# A nanobody against a DUF5348 domain

The target is a DUF5348 domain-containing protein from Acetobacterium.

Target sequence: MKKGTLLVSGNKTYQIVGLNGRDLVLVETSGNYDQVLIYGPQELWLLIEENRFELVVEGKKKSSGKK

Starting nanobody, numbered sequentially along the chain: QVQLQESGGGLVQAGGSLTLSCAVSGLISRLYIMGWFRQAPGKEREFVAAIFVSGGDTYYTDSVKGRFTISRDNAKNTVFLQMNSLKPEDTAVYYCAALERRGGSRVFSKDTADYWGQGTQVTVSS

This is the structural model for those sequences.
């Protein structure tokens, strides 16, 4: 994950806007935001796996899951 | 313990400038991020700016970008908010806040900051 990556949690969209040491710094993409989020990369990945965050990817359709 | 003391608030005409200071008593090395929040009458406290104690990276809410600058004096345990091109909508009580170094995820917000100052009033007249 890199600077510029977008993530969704609830009805809010966040962006990775920088690093502090090894940690990723995220803020909400709206003009005014109320918090600065800081995650280790493995920790953020775990949150994505737990569906607490969802990565925004290009508009790729889900496969039908055949077989 | 860490204690935060704001100063530098006051009355200023629109277009003017003010510098807020936040003096840190105690071990600044225990702090991860410091910053400023503000609260206008009848509104929720909102994030203004943050600075990481190590490395000095800075972040700003969009409404203050280009006008406000957060900085830190490493030698004097003081964080500053330089406010330029002030507007009436900048009128608020400004609070200094800090978050301790801890393992794991951290959130710097009005609900999660570990330390707060008492606030300093900034009033911008039109």
């Amino acid at each position: 994950m890199k600077k510029g990556t977008l993530l969704v949690s609830g009805n809010k969209t966040y962006q990775i806007v920088g690093l502090n040491g090894r940690d990723l710094v995220l803020v909400e993409t709206s003009g005014n935001y109320d918090q600065v989020l800081i995650y280790g990369p493995q920790e953020l990945w775990l949150l994505i796996e737990e569906n607490r965050f969802e990565l925004v990817v290009e508009g790729k359709k889900k496969s039908s899951g055949k077989k | 313990q860490v204690q935060l003391q704001e100063s530098g608030g006051g009355l200023v005409q629109a277009g003017g400038s003010l510098t807020l200071s936040c003096a840190v008593s105690g071990l600044i090395s225990r702090l991860y991020i410091m910053g400023w929040f503000r609260q206008a009458p009848g509104k929720e406290r909102e994030f203004v700016a943050a600075i990481f104690v190590s490395g000095g990276d800075t972040y700003y809410t969009d409404s203050v970008k280009g006008r406000f600058t957060i900085s830190r004096d490493n030698a004097k345990n003081t964080v500053f908010l330089q406010m330029n091109s002030l507007k009436p909508e900048d009128t608020a009580v400004y609070y200094c806040a800090a978050l301790e170094r801890r393992g794991g995820s951290r959130v710097f917000s009005k609900d999660t900051a570990d330390y707060w100052g008492q606030g300093t009033q900034v009033t911008v007249s039109s």

Every structure and binding outcome here is a computer prediction, and none is an experimental measurement.

## CDR3 at the target helix

Trial 1 mutates the binder's serine 105 to glycine, for a predicted gain. In CDR3, Ser105 rests against the target's Tyr39 and hydrogen-bonds to Glu43, on a helix, through both its side chain and its backbone. Glycine keeps only the backbone bond. The serine hydroxyl therefore seems dispensable, perhaps because an exposed glutamate is just as well served by water. The Gly105 design becomes the running best.

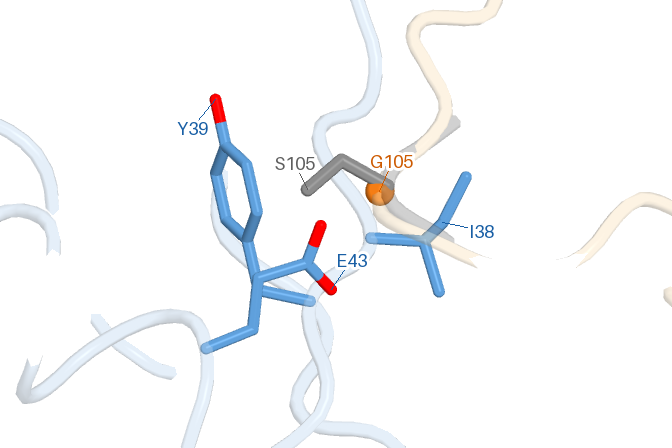
Serine 105 to glycine beside target Ile38, Tyr39 and Glu43, with the old side chain in gray, the new residue in orange and the target in blue. These views use one predicted model apiece and draw its polar contacts as dashes; the text follows the consensus of the predictions, so the two can differ.

## CDR1 and CDR2 on the target strands

Trial 2 combines tyrosine 32 to serine with aspartate 57 to alanine, and the result is a predicted loss. Tyr32, in CDR1, hydrogen-bonds to the target's Asp23 and lies against Ile38, while Asp57, in CDR2, only grazes target Leu19. Neither shorter replacement holds a lasting contact. Removing the ring from Ile38 is a plausible cause, though the two mutations cannot be separated.

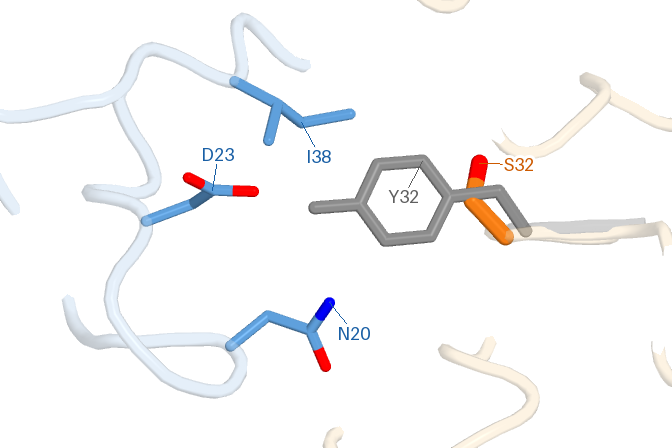
Tyrosine 32 to serine, with target Asn20, Asp23 and Ile38.

In trial 3, tyrosine 59 to phenylalanine brings a predicted loss. Either ring at this CDR2 position covers the target's Val17 and Val25. Elsewhere, however, the backbone of binder Asp62 loses its hydrogen bond to target Asn32. The hydroxyl may help seat the neighboring framework against that target loop, although the contacts do not show how.

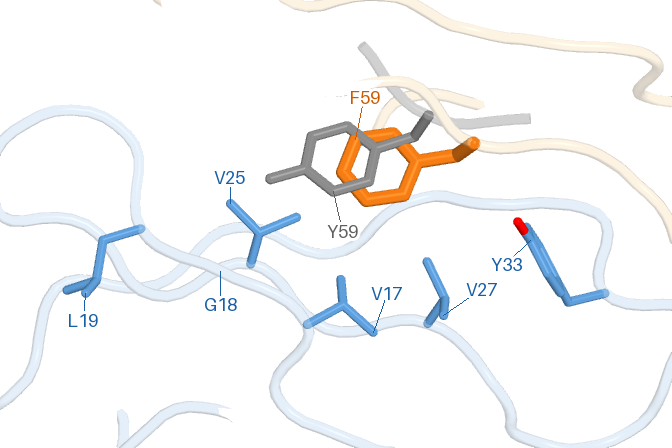
Tyrosine 59 to phenylalanine, near target Val17, Leu19, Val25 and Tyr33.

Trial 4 pairs phenylalanine 52 to proline with serine 109 to isoleucine, at a large predicted loss. In the running best, Phe52 of CDR2 nestles among the target's Asn20, Val25 and Ile38, and Ser109 of CDR3 meets target Gln35. The variant cannot be placed reliably on the target. Proline removes an aromatic surface and constrains the backbone, while isoleucine adds branched bulk, so either could be responsible.

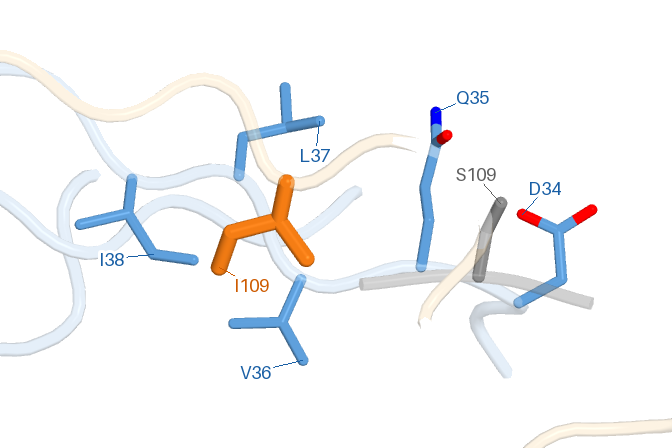
Serine 109 to isoleucine, overlaid on the earlier design's pose near target Asp34, Gln35 and Val36.

Tyrosine 32 to phenylalanine, in trial 5, leaves predicted binding essentially unchanged. The hydrogen bond to the target's Asp23 disappears, but the ring still lies against Ile38. This suggests that the hydroxyl matters little here, unlike at position 59. The running best keeps Tyr32.

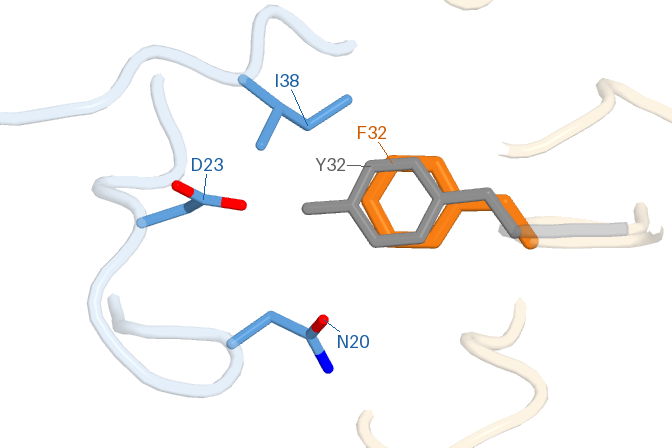
Tyrosine 32 to phenylalanine, beside target Asn20, Asp23 and Ile38.

## CDR3 along the target's Gln35 to Ile38

Trial 6 makes two CDR3 mutations, arginine 106 to lysine and lysine 110 to leucine, and gives a large predicted loss. Lys106 preserves the main-chain hydrogen bond to the target's Ile38 and adds side-chain contact with it. Leu110, like the lysine before it, merely brushes target Asp34. These contacts do not explain the loss. Removing a positive charge near Asp34 could contribute, but neither mutation is tested alone.

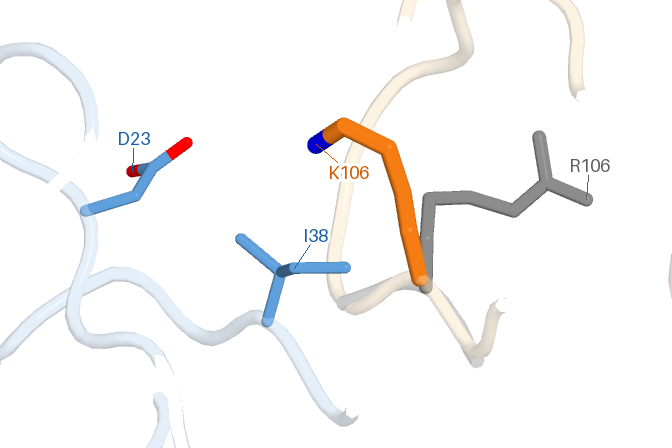
Arginine 106 to lysine, with target Asp23 and Ile38.

A large predicted loss follows in trial 7 from isoleucine 33 to tyrosine together with serine 109 to tyrosine. Ile33, in CDR1, has only a faint contact with the target's Val36, and Ser109 sits against Gln35. With both tyrosines present, no dependable binding arrangement emerges. A light contact need not mean spare room, and either ring might crowd the interface or the binder's own loops.

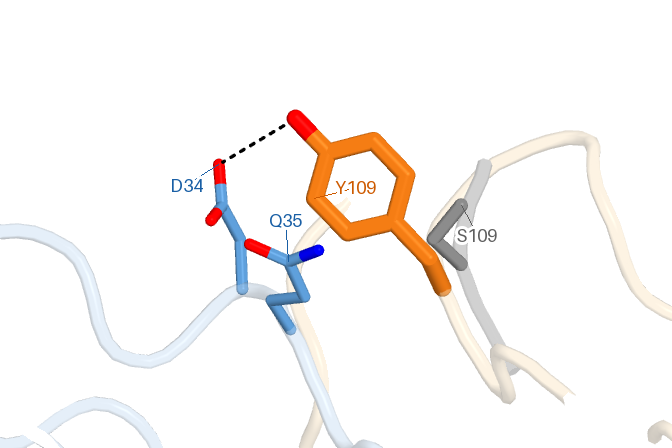
Serine 109 to tyrosine, next to target Asp34 and Gln35.

Trial 8 changes valine 107 to proline, and the predicted loss is large. Val107 spans the target's Gln35 and Leu37, whereas proline reaches only Leu37. Its neighbors, binder residues 106 and 108, bond backbone to backbone with target Ile38 and Val36, much as strands pair in a sheet. Proline's restricted geometry probably suits this stretch poorly.

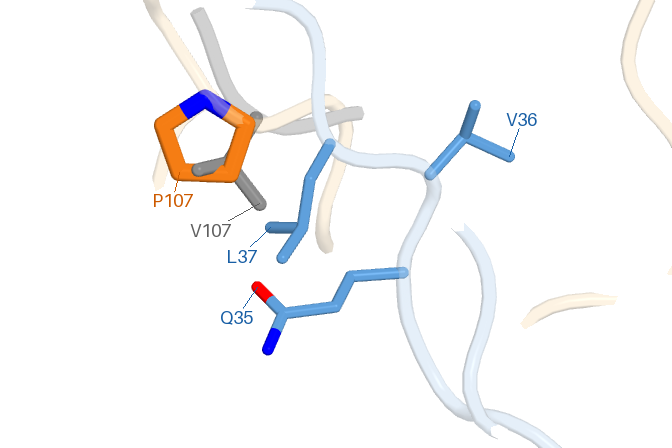
Valine 107 to proline, alongside target Gln35, Val36 and Leu37.

In trial 9, phenylalanine 108 to leucine produces a large predicted loss. Phe108 meets the target through a main-chain hydrogen bond to Val36, which leucine could in principle also make. Yet the model no longer settles on a convincing complex. One inference is that the ring supports the shape of CDR3, holding its backbone ready for the target strand.

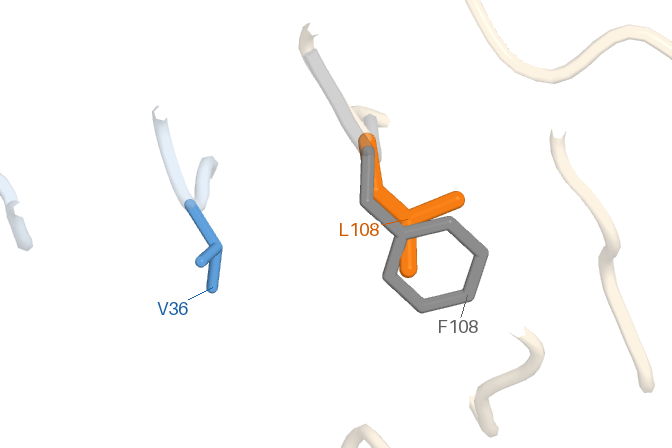
Phenylalanine 108 to leucine, beside target Val36.

Trial 10 tries phenylalanine 108 to proline, also with a large predicted loss. The binder's position on the target is again uncertain. Proline lacks both the aromatic ring and the backbone NH that strand pairing uses. Since leucine has that NH and fares badly too, the missing ring may be explanation enough.

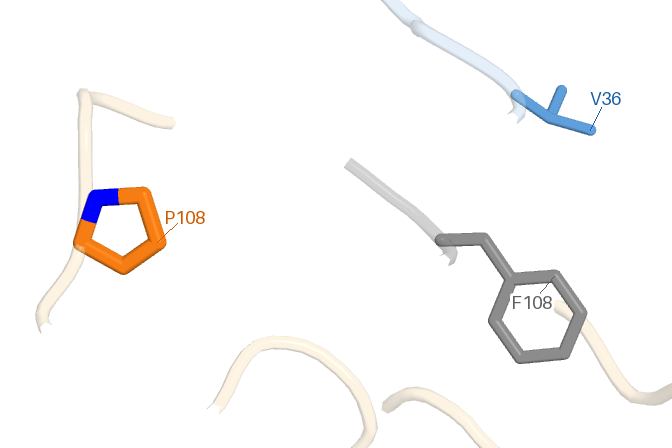
Phenylalanine 108 to proline, superimposed on the earlier design's pose beside target Val36.

## Around the target's Val25, Asp34 and Gln35

Trial 11 joins tyrosine 59 to phenylalanine with lysine 110 to arginine, giving a predicted loss. Phe59 still covers the target's Val17 and Val25, and Arg110 turns a marginal contact with target Asp34 into a salt bridge. Phe59 alone is already unfavorable in trial 3, and the new charge pair does not rescue it. Surface salt bridges often add little, because water competes for both partners.

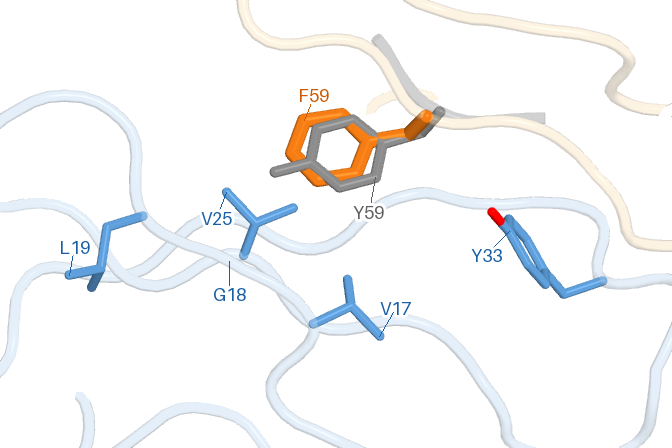
Tyrosine 59 to phenylalanine, with target Val17, Gly18, Leu19, Val25 and Tyr33.

Serine 109 to threonine, in trial 12, causes a large predicted loss. Serine sits against the target's Gln35, but the threonine variant has no well-defined placement. Threonine keeps the hydroxyl and adds just a methyl group, so space or backbone geometry here is probably tightly restricted. That reading also fits the isoleucine and tyrosine variants, although each carries a second mutation.

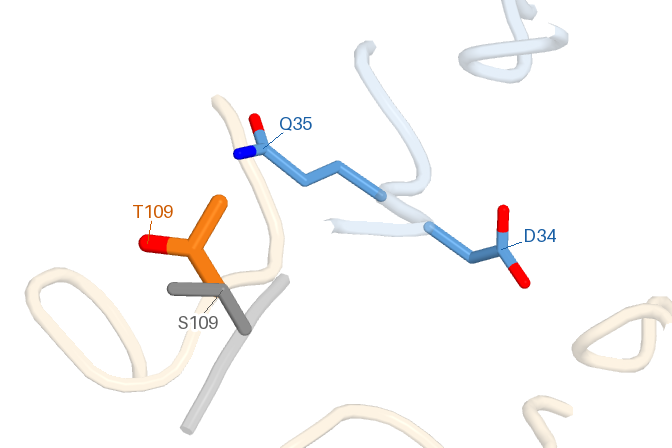
Serine 109 to threonine, near target Asp34 and Gln35.

Trial 13 mutates tyrosine 59 to arginine, and a large predicted loss results. Tyrosine lays a flat ring over the target's Val17 and Val25, and with arginine the complex cannot be modelled with confidence. A flexible, charged side chain is probably a poor cover for two valines. Taken with the smaller loss for phenylalanine, this suggests that both ring and hydroxyl contribute.

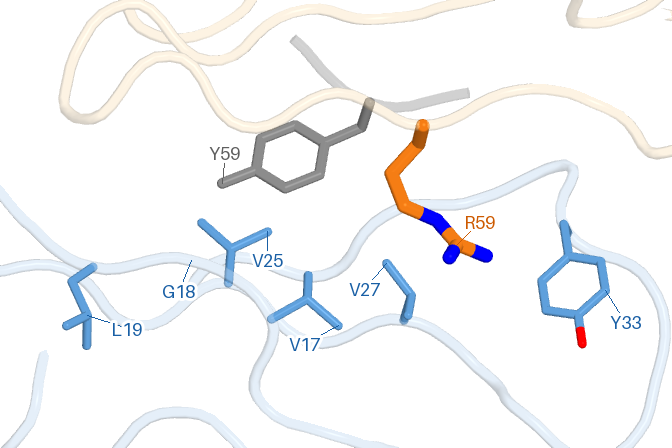
Tyrosine 59 to arginine, among target Val17, Leu19, Val25, Val27 and Tyr33.

## From the target's Asn20 and Ile38 to the helix

Trial 14 combines serine 54 to arginine with arginine 106 to asparagine, for a predicted gain. In CDR2, Arg54 retains serine's backbone hydrogen bond to the target's Asn20. In CDR3, Asn106 keeps the main-chain pairing with target Ile38 and also lies against that residue. Lys106 makes the same contacts in trial 6, so they alone do not account for the gain, and neither mutation can be credited separately. Both pass into the running best.

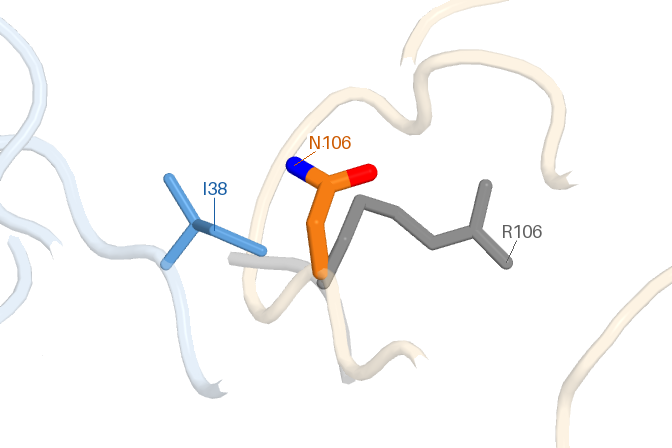
Arginine 106 to asparagine, next to target Ile38.

In trial 15, glycine 105 to tyrosine yields a large predicted gain. Glycine offers only a backbone hydrogen bond to the target's Glu43. Tyrosine gives this up and settles against Tyr39, Glu43 and Leu47, where strand meets helix. Nearby, binder Gly104 gains a main-chain bond with target Gly40, and the Asn106 side chain now bonds to the backbone of Ile38. The ring probably buries nonpolar surface that serine and glycine leave exposed, while steadying the adjoining loop. Tyr105 joins the running best.

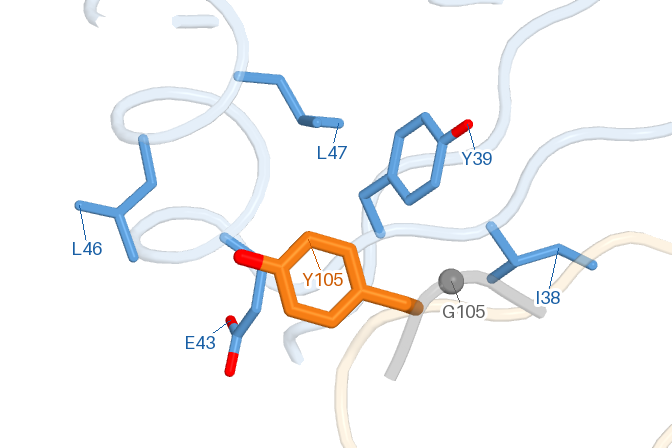
Glycine 105 to tyrosine, with target Tyr39, Glu43, Leu46 and Leu47.

Trial 16 changes phenylalanine 52 to asparagine, at a large predicted loss. Phe52 contacts the target's Asn20, Val25 and Ile38, and the asparagine variant finds no reliable fit. A small polar amide is unlikely to replace a ring against valine and isoleucine. As a lone mutation, this shows that the prediction depends heavily on position 52.

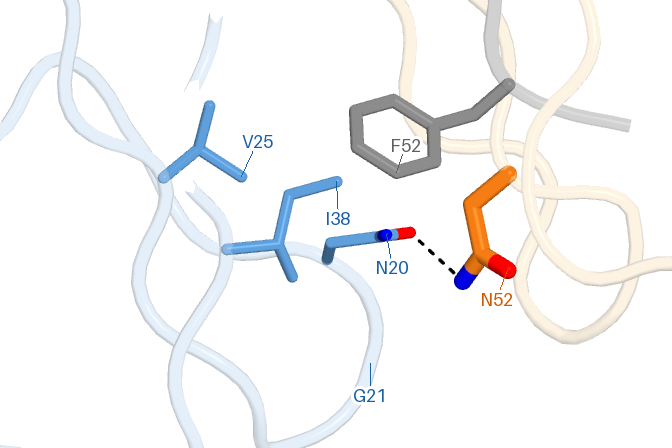
Phenylalanine 52 to asparagine, near target Asn20, Gly21, Val25 and Ile38.

For trial 17, phenylalanine 52 to glutamine accompanies phenylalanine 108 to tryptophan, and the predicted loss is large. The model cannot locate the binder with confidence, leaving no trustworthy counterpart to Phe52's contacts or Phe108's bond to target Val36. Glutamine may share asparagine's mismatch with the nonpolar patch, so this trial cannot tell us whether tryptophan is tolerated at 108.

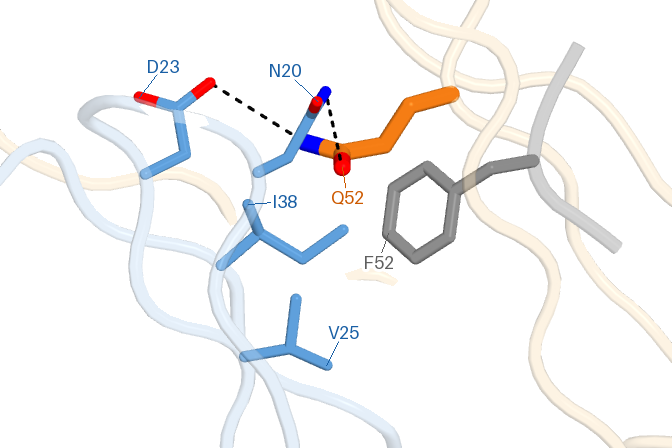
Phenylalanine 52 to glutamine, beside target Asn20, Asp23, Val25 and Ile38.

Trial 18 pairs tyrosine 105 to histidine with asparagine 106 to leucine and shows a large predicted loss. His105 still touches the target's Tyr39 and forms hydrogen bonds to Glu43, but it no longer reaches Leu47. Leu106 keeps the main-chain pairing and contact with target Ile38, yet cannot make asparagine's side-chain bond. Binder Gly104 also loses its bond to target Gly40, while binder Tyr32 gains one to Asn20. The new polar contacts apparently fail to compensate, though each mutation's share is unknown.

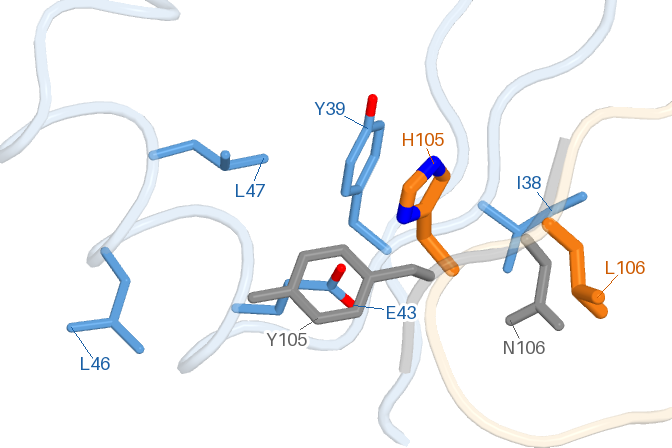
Tyrosine 105 to histidine and asparagine 106 to leucine, with target Ile38, Tyr39, Glu43 and Leu47.

## The whole interface

The best design overall comes from trial 15. It differs from the start by serine 54 to arginine, serine 105 to tyrosine and arginine 106 to asparagine, which together give a large predicted gain and a confidently modelled interface.

Final nanobody sequence: QVQLQESGGGLVQAGGSLTLSCAVSGLISRLYIMGWFRQAPGKEREFVAAIFVRGGDTYYTDSVKGRFTISRDNAKNTVFLQMNSLKPEDTAVYYCAALERRGGYNVFSKDTADYWGQGTQVTVSS

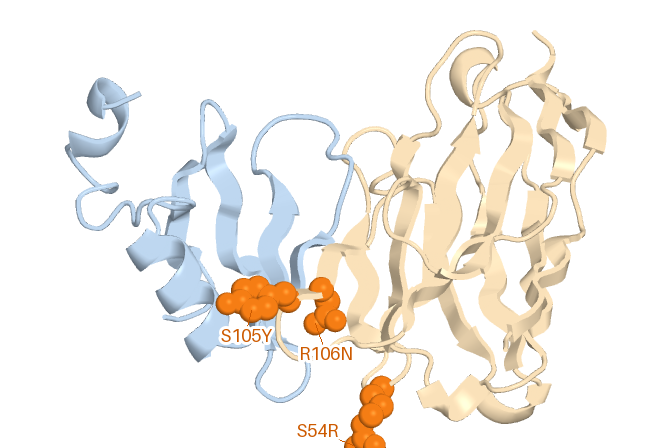
The final complex, with the target in pale blue, the binder in pale orange and the side chains that differ from the start as orange spheres.

The predictions favor a CDR3 that pairs with the target strand at Val36 and Ile38 and places a large aromatic side chain against Tyr39 and Leu47. Tyr105 supplies that ring, and Asn106 adds a side-chain bond to the strand's backbone. The rest of this stretch appears to need Val107, Phe108 and a small Ser109.

On the other target strands, the predictions favor aromatic cover: Phe52 over Val25 and Ile38, and Tyr59, hydroxyl included, over Val17 and Val25. Either tyrosine or phenylalanine serves at binder position 32. Binder Phe47 and framework residues 60 to 63 engage the target loop around Asn32 and Tyr33, and binder Arg101 forms a salt bridge with Asp23, but no trial mutates these positions.

The predictions argue against proline at 107 or 108, leucine at 108, extra bulk at 109, and polar or charged substitutes for the rings at 52 and 59. They also caution against trading nonpolar contact near the helix for side-chain hydrogen bonds to Glu43.